Nanobody variants against a Clostridiaceae anti-sigma factor antagonist

Target sequence: MIIETYIQEHIKIVKISGEVNFENYREFGEGLMRSIKGSHNILLDLEGLTYLNSMGLSCIVKAYAFVKKDKRDFKLCALKEPIKKLFTITKLDKMIALYETLEDARSAYKK

Starting nanobody, numbered sequentially along the chain: QVQLQESGGGLVQAGGSLRLSCAASGSFSSFFAIGWYRQAPGKEREQVAGIYAEVLTNYADSVKGRFTISRDNDTVYLQMNSLKPEDTAVYYCAAIPDRRTALDLGLRYWGQGTQVTVSS

The two are predicted to dock like this:
Amino acid sequence: MIIETYIQEHIKIVKISGEVNFENYREFGEGLMRSIKGSHNILLDLEGLTYLNSMGLSCIVKAYAFVKKDKRDFKLCALKEPIKKLFTITKLDKMIALYETLEDARSAYKK
Amino acid sequence: QVQLQESGGGLVQAGGSLRLSCAASGSFSSFFAIGWYRQAPGKEREQVAGIYAEVLTNYADSVKGRFTISRDNDTVYLQMNSLKPEDTAVYYCAAIPDRRTALDLGLRYWGQGTQVTVSS
């Protein structure tokens, strides 16, 4: 799995590609926590994420909790249907903002 | 198998407090999510409070500021303050195991429930 970061219009975009599984979720969690440090609002771009298990989902929830405690916004976009289902089954979609596209999420930050 | 056992229910006057406990035992003690639901007579079961990934808490709007969920190892607590008659319900503990396939199946375990009655 690969984590790439860039800043666009004062938002830090964290792009995740590949699979988060039993063998790499610790590396994923550590990399994600490093990428959300600082003062920027966070947008996770999950277009490239093809697999996520409960350990990887826990890493995302922990990152969300950290950013929220830091009084910053944390949004997700471009979830493939199997990944989105993990959020809806757990009702995390009622707590964490999910958007269909990167542009939809960026537009939501303009409010 | 996972077994959930609630305790701490009972009768209390309006304005009073109760503390519910949920002990988890069995083959799995690690949970992605664990929390409390309630069901009043003639109403649907609703989530009251939950803990996700050990760090993220959520509360129903009707209990925010009055109820507090906490966890100590395999025991989850619900501290209920400033109780109102409308809080009268059977309270259930529920959990989602932390397994790679459990989330895909929507698997959830339920306790037997404990009665909470708030008198005016």

All structures were modelled, and every gain, loss or tie in binding is a computed prediction rather than a measurement.

1. The first variant mutated the nanobody with F32L and Y52L. F32 in CDR1 had packed against target L57, V61, T90 and L92, and Y52 in CDR2 against target L92 and M95. It underperformed the starting design in silico by a wide margin. L32 only grazed the target, and L52 touched target V61 and L92 but not M95. The leucines were probably too small to cover this largely nonpolar surface.

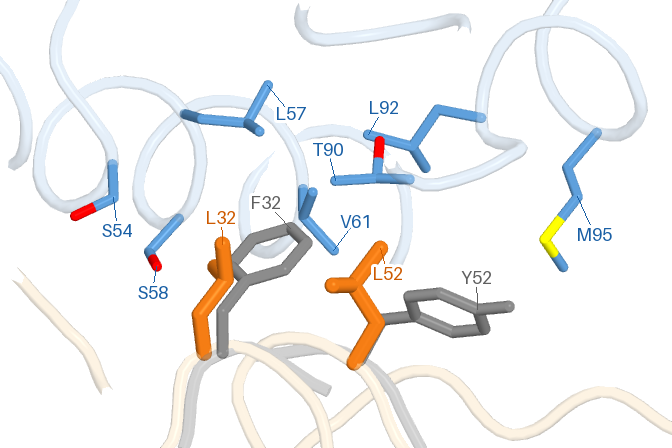
F32L and Y52L near target L57, V61, T90, L92 and M95, with old side chains in gray, new ones in orange and target residues in blue. Only one of the repeated predictions is pictured each time, with dashes for its possible hydrogen bonds; the text follows the consensus of the predictions, so the two can differ.

2. L56F and D104N came next. L56 in CDR2 had contacted target V61, Y64 and M95, while D104 in CDR3 brushed target L86 and I89. This variant fell far behind the start in silico. F56 lost target V61, N104 made no stable contact, and CDR3 contacts rearranged. The ring may have fitted less well than leucine, though neither mutation was tested alone.

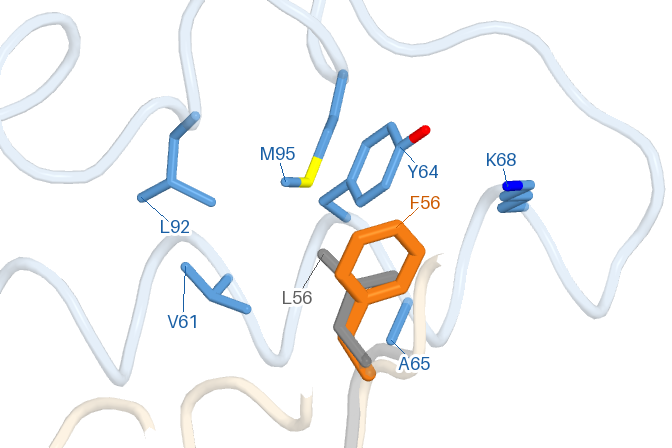
L56F beside target V61, Y64 and M95.

3. D98T and R100F both changed CDR3. D98 had hydrogen-bonded to target S54 and touched M55, and R100 had rested on target N53. The pair outperformed the start in silico and was carried forward as the best design so far. In a shifted pose, T98 kept target M55, both new residues made backbone hydrogen bonds to target S54, and F100 packed against target S54, L86, I89 and T90. Covering that hydrophobic patch with a ring plausibly helped.

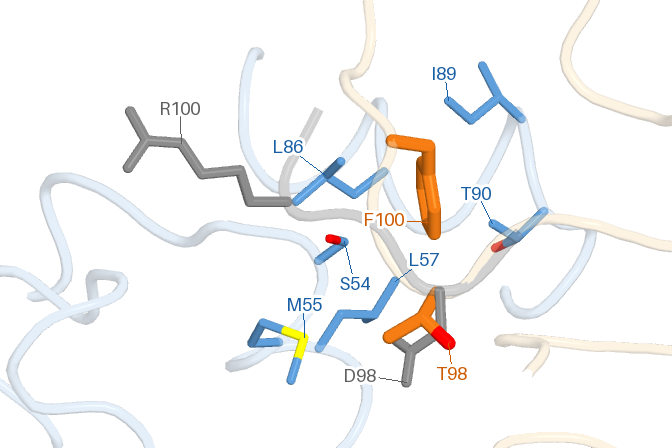
R100F and D98T with target S54, M55, L86, I89 and T90, the old binder superimposed on the new pose.

4. F100H replaced the ring on target L86, I89 and T90, and R108L replaced a CDR3 arginine that hydrogen-bonded to the backbone of target I89. In silico, the variant badly underperformed the best design so far. H100 only skimmed target F22, N53 and M55, and L108 had no lasting contact. Histidine was probably too polar for the patch, and leucine's side chain could not donate a hydrogen bond.

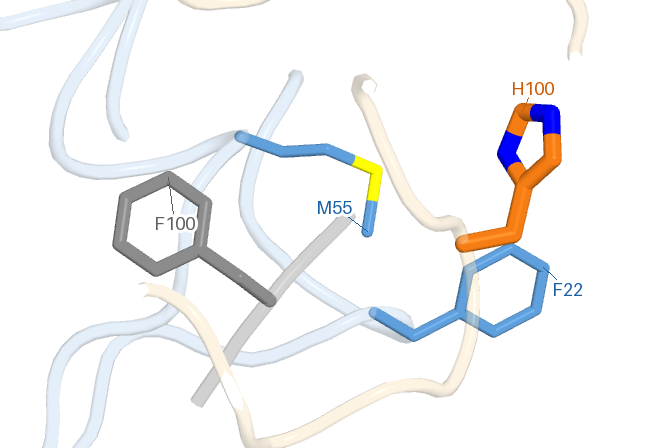
F100H near target F22 and M55, the old binder superimposed on the new pose.

5. F100R restored the original arginine in place of the ring on target L86, I89 and T90, while A102T changed a CDR3 residue touching target K85. Together they underperformed in silico. The pose shifted, with R100 turning to target F22 and N53 and T102 meeting target N53 and L86. A charged side chain seemed ill suited to the patch that F100 had covered.

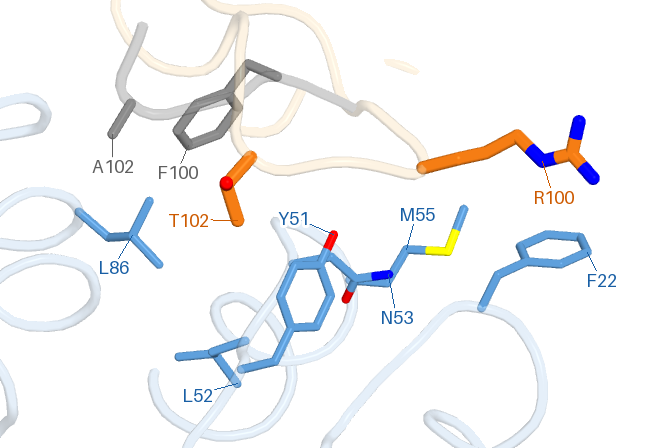
F100R and A102T with target F22, N53 and L86, the old binder superimposed on the new pose.

6. F100A was paired with T101K. F100 had covered target L86, I89 and T90, and T101 had lightly touched the first two. The result was a large drop in silico. A100 merely brushed target N53 and S54, K101 found no stable partner, and the pose moved, costing contacts in CDR2 and CDR3. Alanine was presumably too short to anchor the loop.

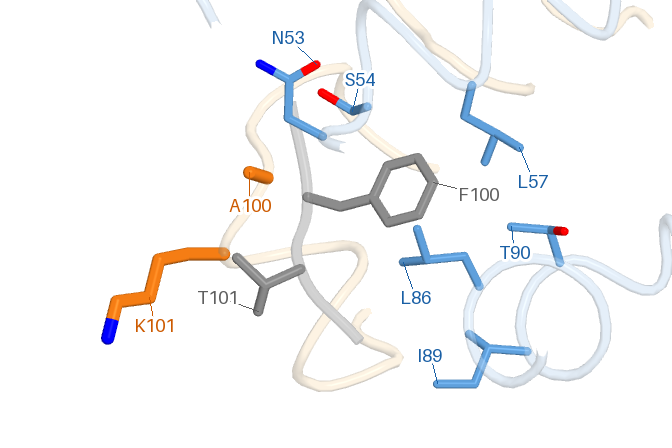
F100A and T101K near target S54, L86, I89 and T90.

7. N58A and L107R altered a CDR2 contact with target M95 and a CDR3 contact with target I89 and T90, respectively. This combination severely underperformed in silico. A58 still reached target M95, whereas R107 had no consistent contact. The lost leucine packing was therefore the likelier cause.

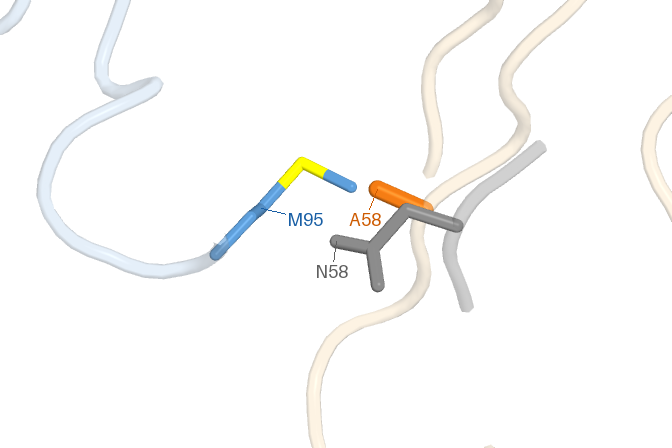
N58A beside target M95.

8. R99E and R108Q replaced CDR3 arginines, the first lying against target F22 and the second bonded to the backbone of target I89. The best design so far outperformed this variant in silico. E99 touched target M55 instead, and Q108 did not hold the bond. Either the lost contacts or the reduced positive charge could have been responsible.

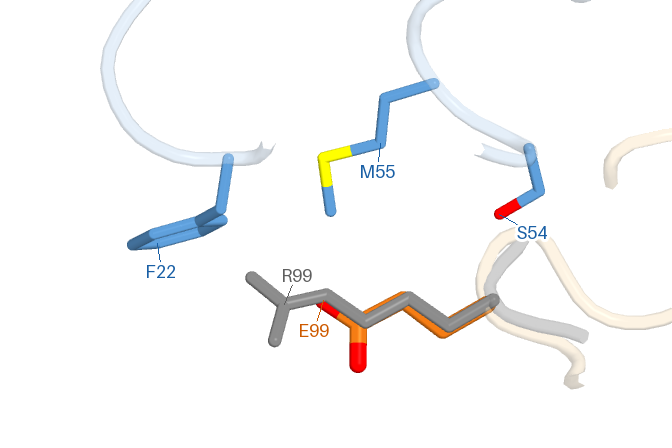
R99E with target F22, S54 and M55.

9. T98N and L107N followed. T98 had contacted target S54 and M55, and L107 target I89 and T90. In silico performance dropped steeply. N98 kept the threonine's contacts, but N107 disengaged, and nanobody I96 and F100 also lost contacts. This again suggested that position 107 needed a nonpolar side chain.

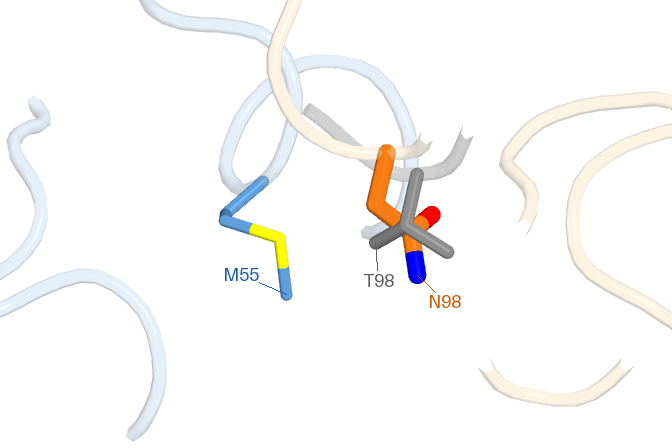
T98N beside target M55.

10. F32P and V55P introduced prolines. F32 had packed on target L57, S58, V61, T90 and L92, and V55 in CDR2 on target K62 and A65. The variant underperformed heavily in silico. No reliable pose emerged, so its contacts could not be read. Proline restricts the backbone and may have distorted either loop, besides removing a central ring.

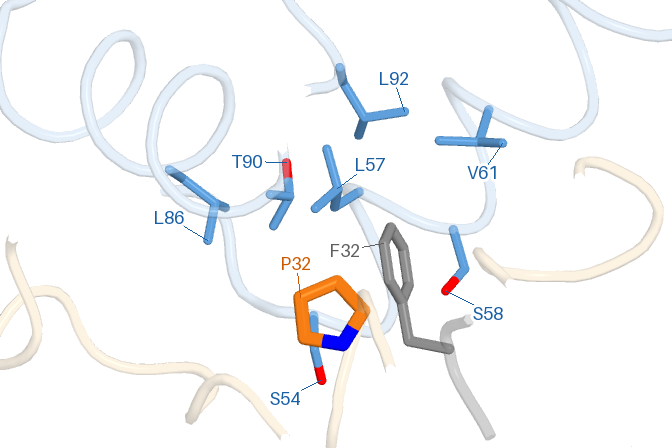
F32P with target L57, S58, V61, T90 and L92.

11. F100L and A102I put branched aliphatic side chains in place of the ring on target L86, I89 and T90 and the alanine on target K85. They left the variant far below the best design so far in silico. L100 only grazed target S54, I102 made no stable contact, and nanobody L107 lost target I89. Hydrophobicity alone was apparently insufficient at position 100, although I102 may also have interfered.

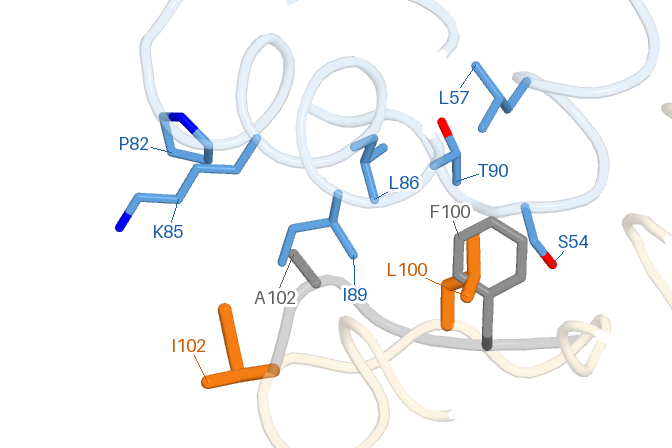
F100L and A102I near target S54, K85, L86, I89 and T90.

12. Y52Q and R108Y were tried together. Y52 had lain against target L92 and M95, and R108 had bonded to the backbone of target I89. Underperformance in silico was pronounced. Y108 preserved the bond, but Q52 lost target M95, and nanobody F32, A53 and L56 each lost contact with part of the target helix spanning V61 to A65. The tyrosine at 52 may have supported its neighbors' packing.

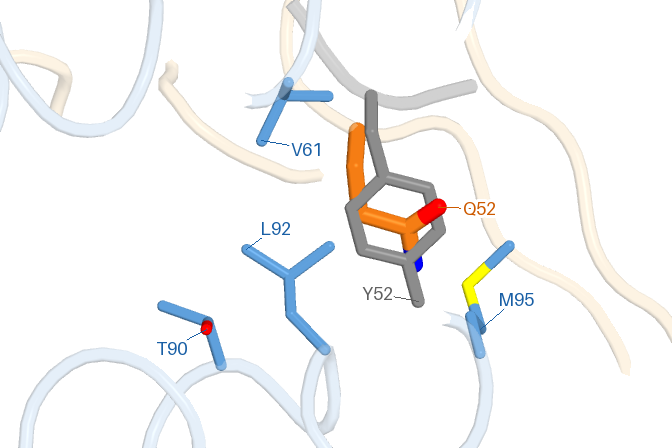
Y52Q with target V61, T90, L92 and M95.

13. A53V enlarged a CDR2 residue facing target S58, V61 and K62, and L105V shortened a CDR3 residue with no stable target contact. This variant outperformed the best design so far in silico and replaced it, so both mutations were kept. V53 touched the same residues, V105 stayed unengaged, and nanobody Y52 gained a hydrogen bond to the backbone of target T90. Valine may have fitted the helix surface more snugly, but the mutations' effects were not separated.

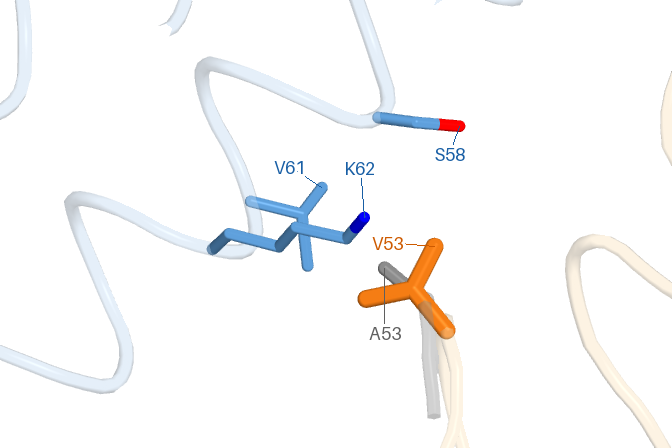
A53V against target S58, V61 and K62.

14. L107R and R108Q changed neighbors that met target I89, through packing and a bond to its backbone, respectively. The variant greatly underperformed the updated design in silico. Neither new residue held a contact. Nanobody V105 moved onto target I89, but apparently could not make up for them.

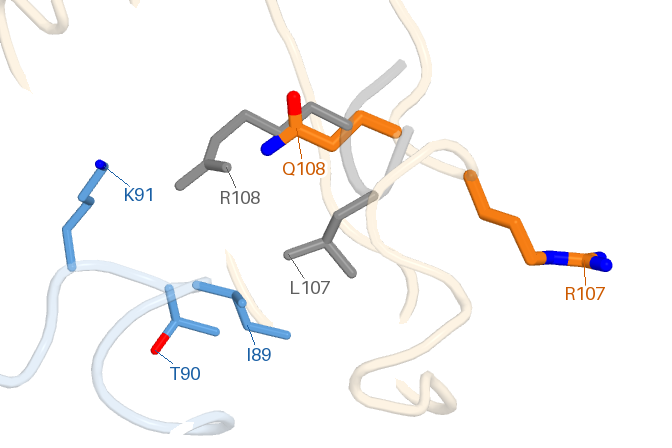
R108Q and L107R near target I89, T90 and K91.

15. N58S and A102L mutated the residues touching target M95 and K85, respectively. In silico, this variant roughly matched the best design so far and was not adopted. S58 kept target M95 and L102 spread over target P82, K85 and L86, but nanobody F100 lost target I89. The gain and loss may have cancelled out.

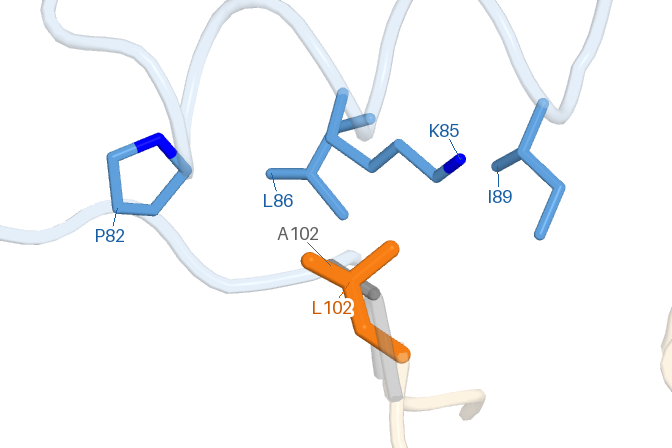
A102L with target P82, K85, L86 and I89.

16. E54G removed a CDR2 side chain with no stable target contact, and T98L changed the residue on target S54 and M55. The pair performed about level with the best design so far in silico and was not kept. G54 remained unengaged, while L98 retained both contacts. The bond to target S54 ran through the backbone, which probably explained the tolerance.

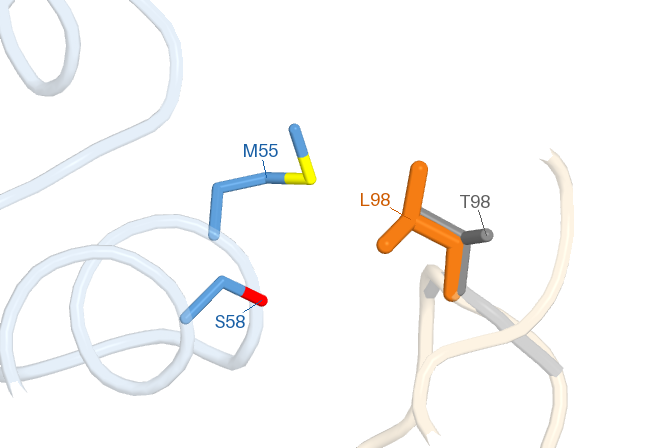
T98L near target M55 and S58.

17. N58S was combined with I96L. N58 had touched target M95, and I96 in CDR3 had packed on target T90. The variant underperformed in silico. S58 kept its contact, but L96 only brushed target T90, and nanobody L107 and R108 both lost target I89. Since N58S appeared tolerated in variant 15, the altered branching at position 96 was the likelier cause.

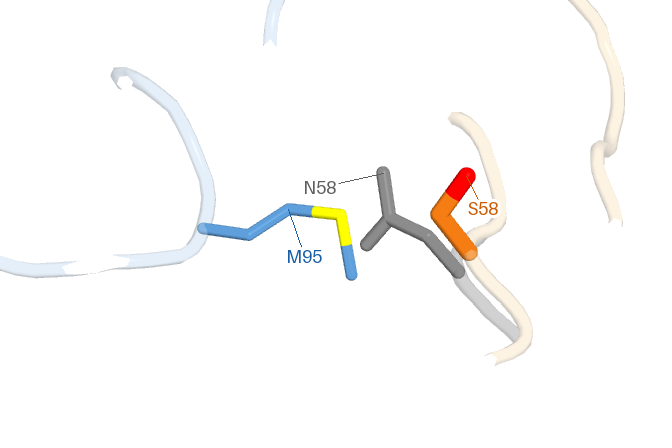
N58S beside target M95.

The best design overall was variant 13, carrying A53V, D98T, R100F and L105V. It far outperformed the start in silico, with a confidently predicted interface.

Final sequence: QVQLQESGGGLVQAGGSLRLSCAASGSFSSFFAIGWYRQAPGKEREQVAGIYVEVLTNYADSVKGRFTISRDNDTVYLQMNSLKPEDTAVYYCAAIPTRFTALDVGLRYWGQGTQVTVSS

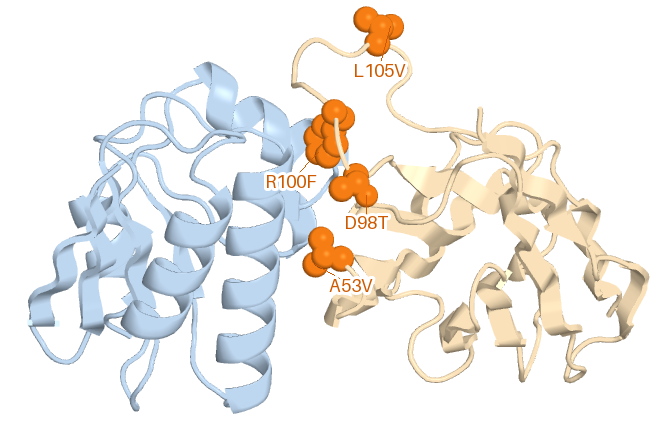
The final complex, with the target in pale blue, the binder in pale orange and side chains differing from the start as orange spheres.

The predictions favored broad hydrophobic coverage of this target, with the caution that mutations were always tested in pairs. Aromatic nanobody residues carried the core: F32 on target L57, V61, T90 and L92, Y52 on target L92 and M95, and F100 on target L86, I89 and T90. Aliphatic V53, V55 and L56 lined the target helix from S58 to A65. I96 and L107 packed on target T90 and I89, respectively, beside a hydrogen bond from R108 to the target I89 backbone.

Nanobody positions 54, 58, 98 and 102 tolerated some change. The predictions disfavored replacing the core rings with smaller or more polar side chains, placing polar or charged residues at 107, and giving up R108. Variants with prolines at 32 and 55, phenylalanine at 56 or leucine at 96 also fared worse.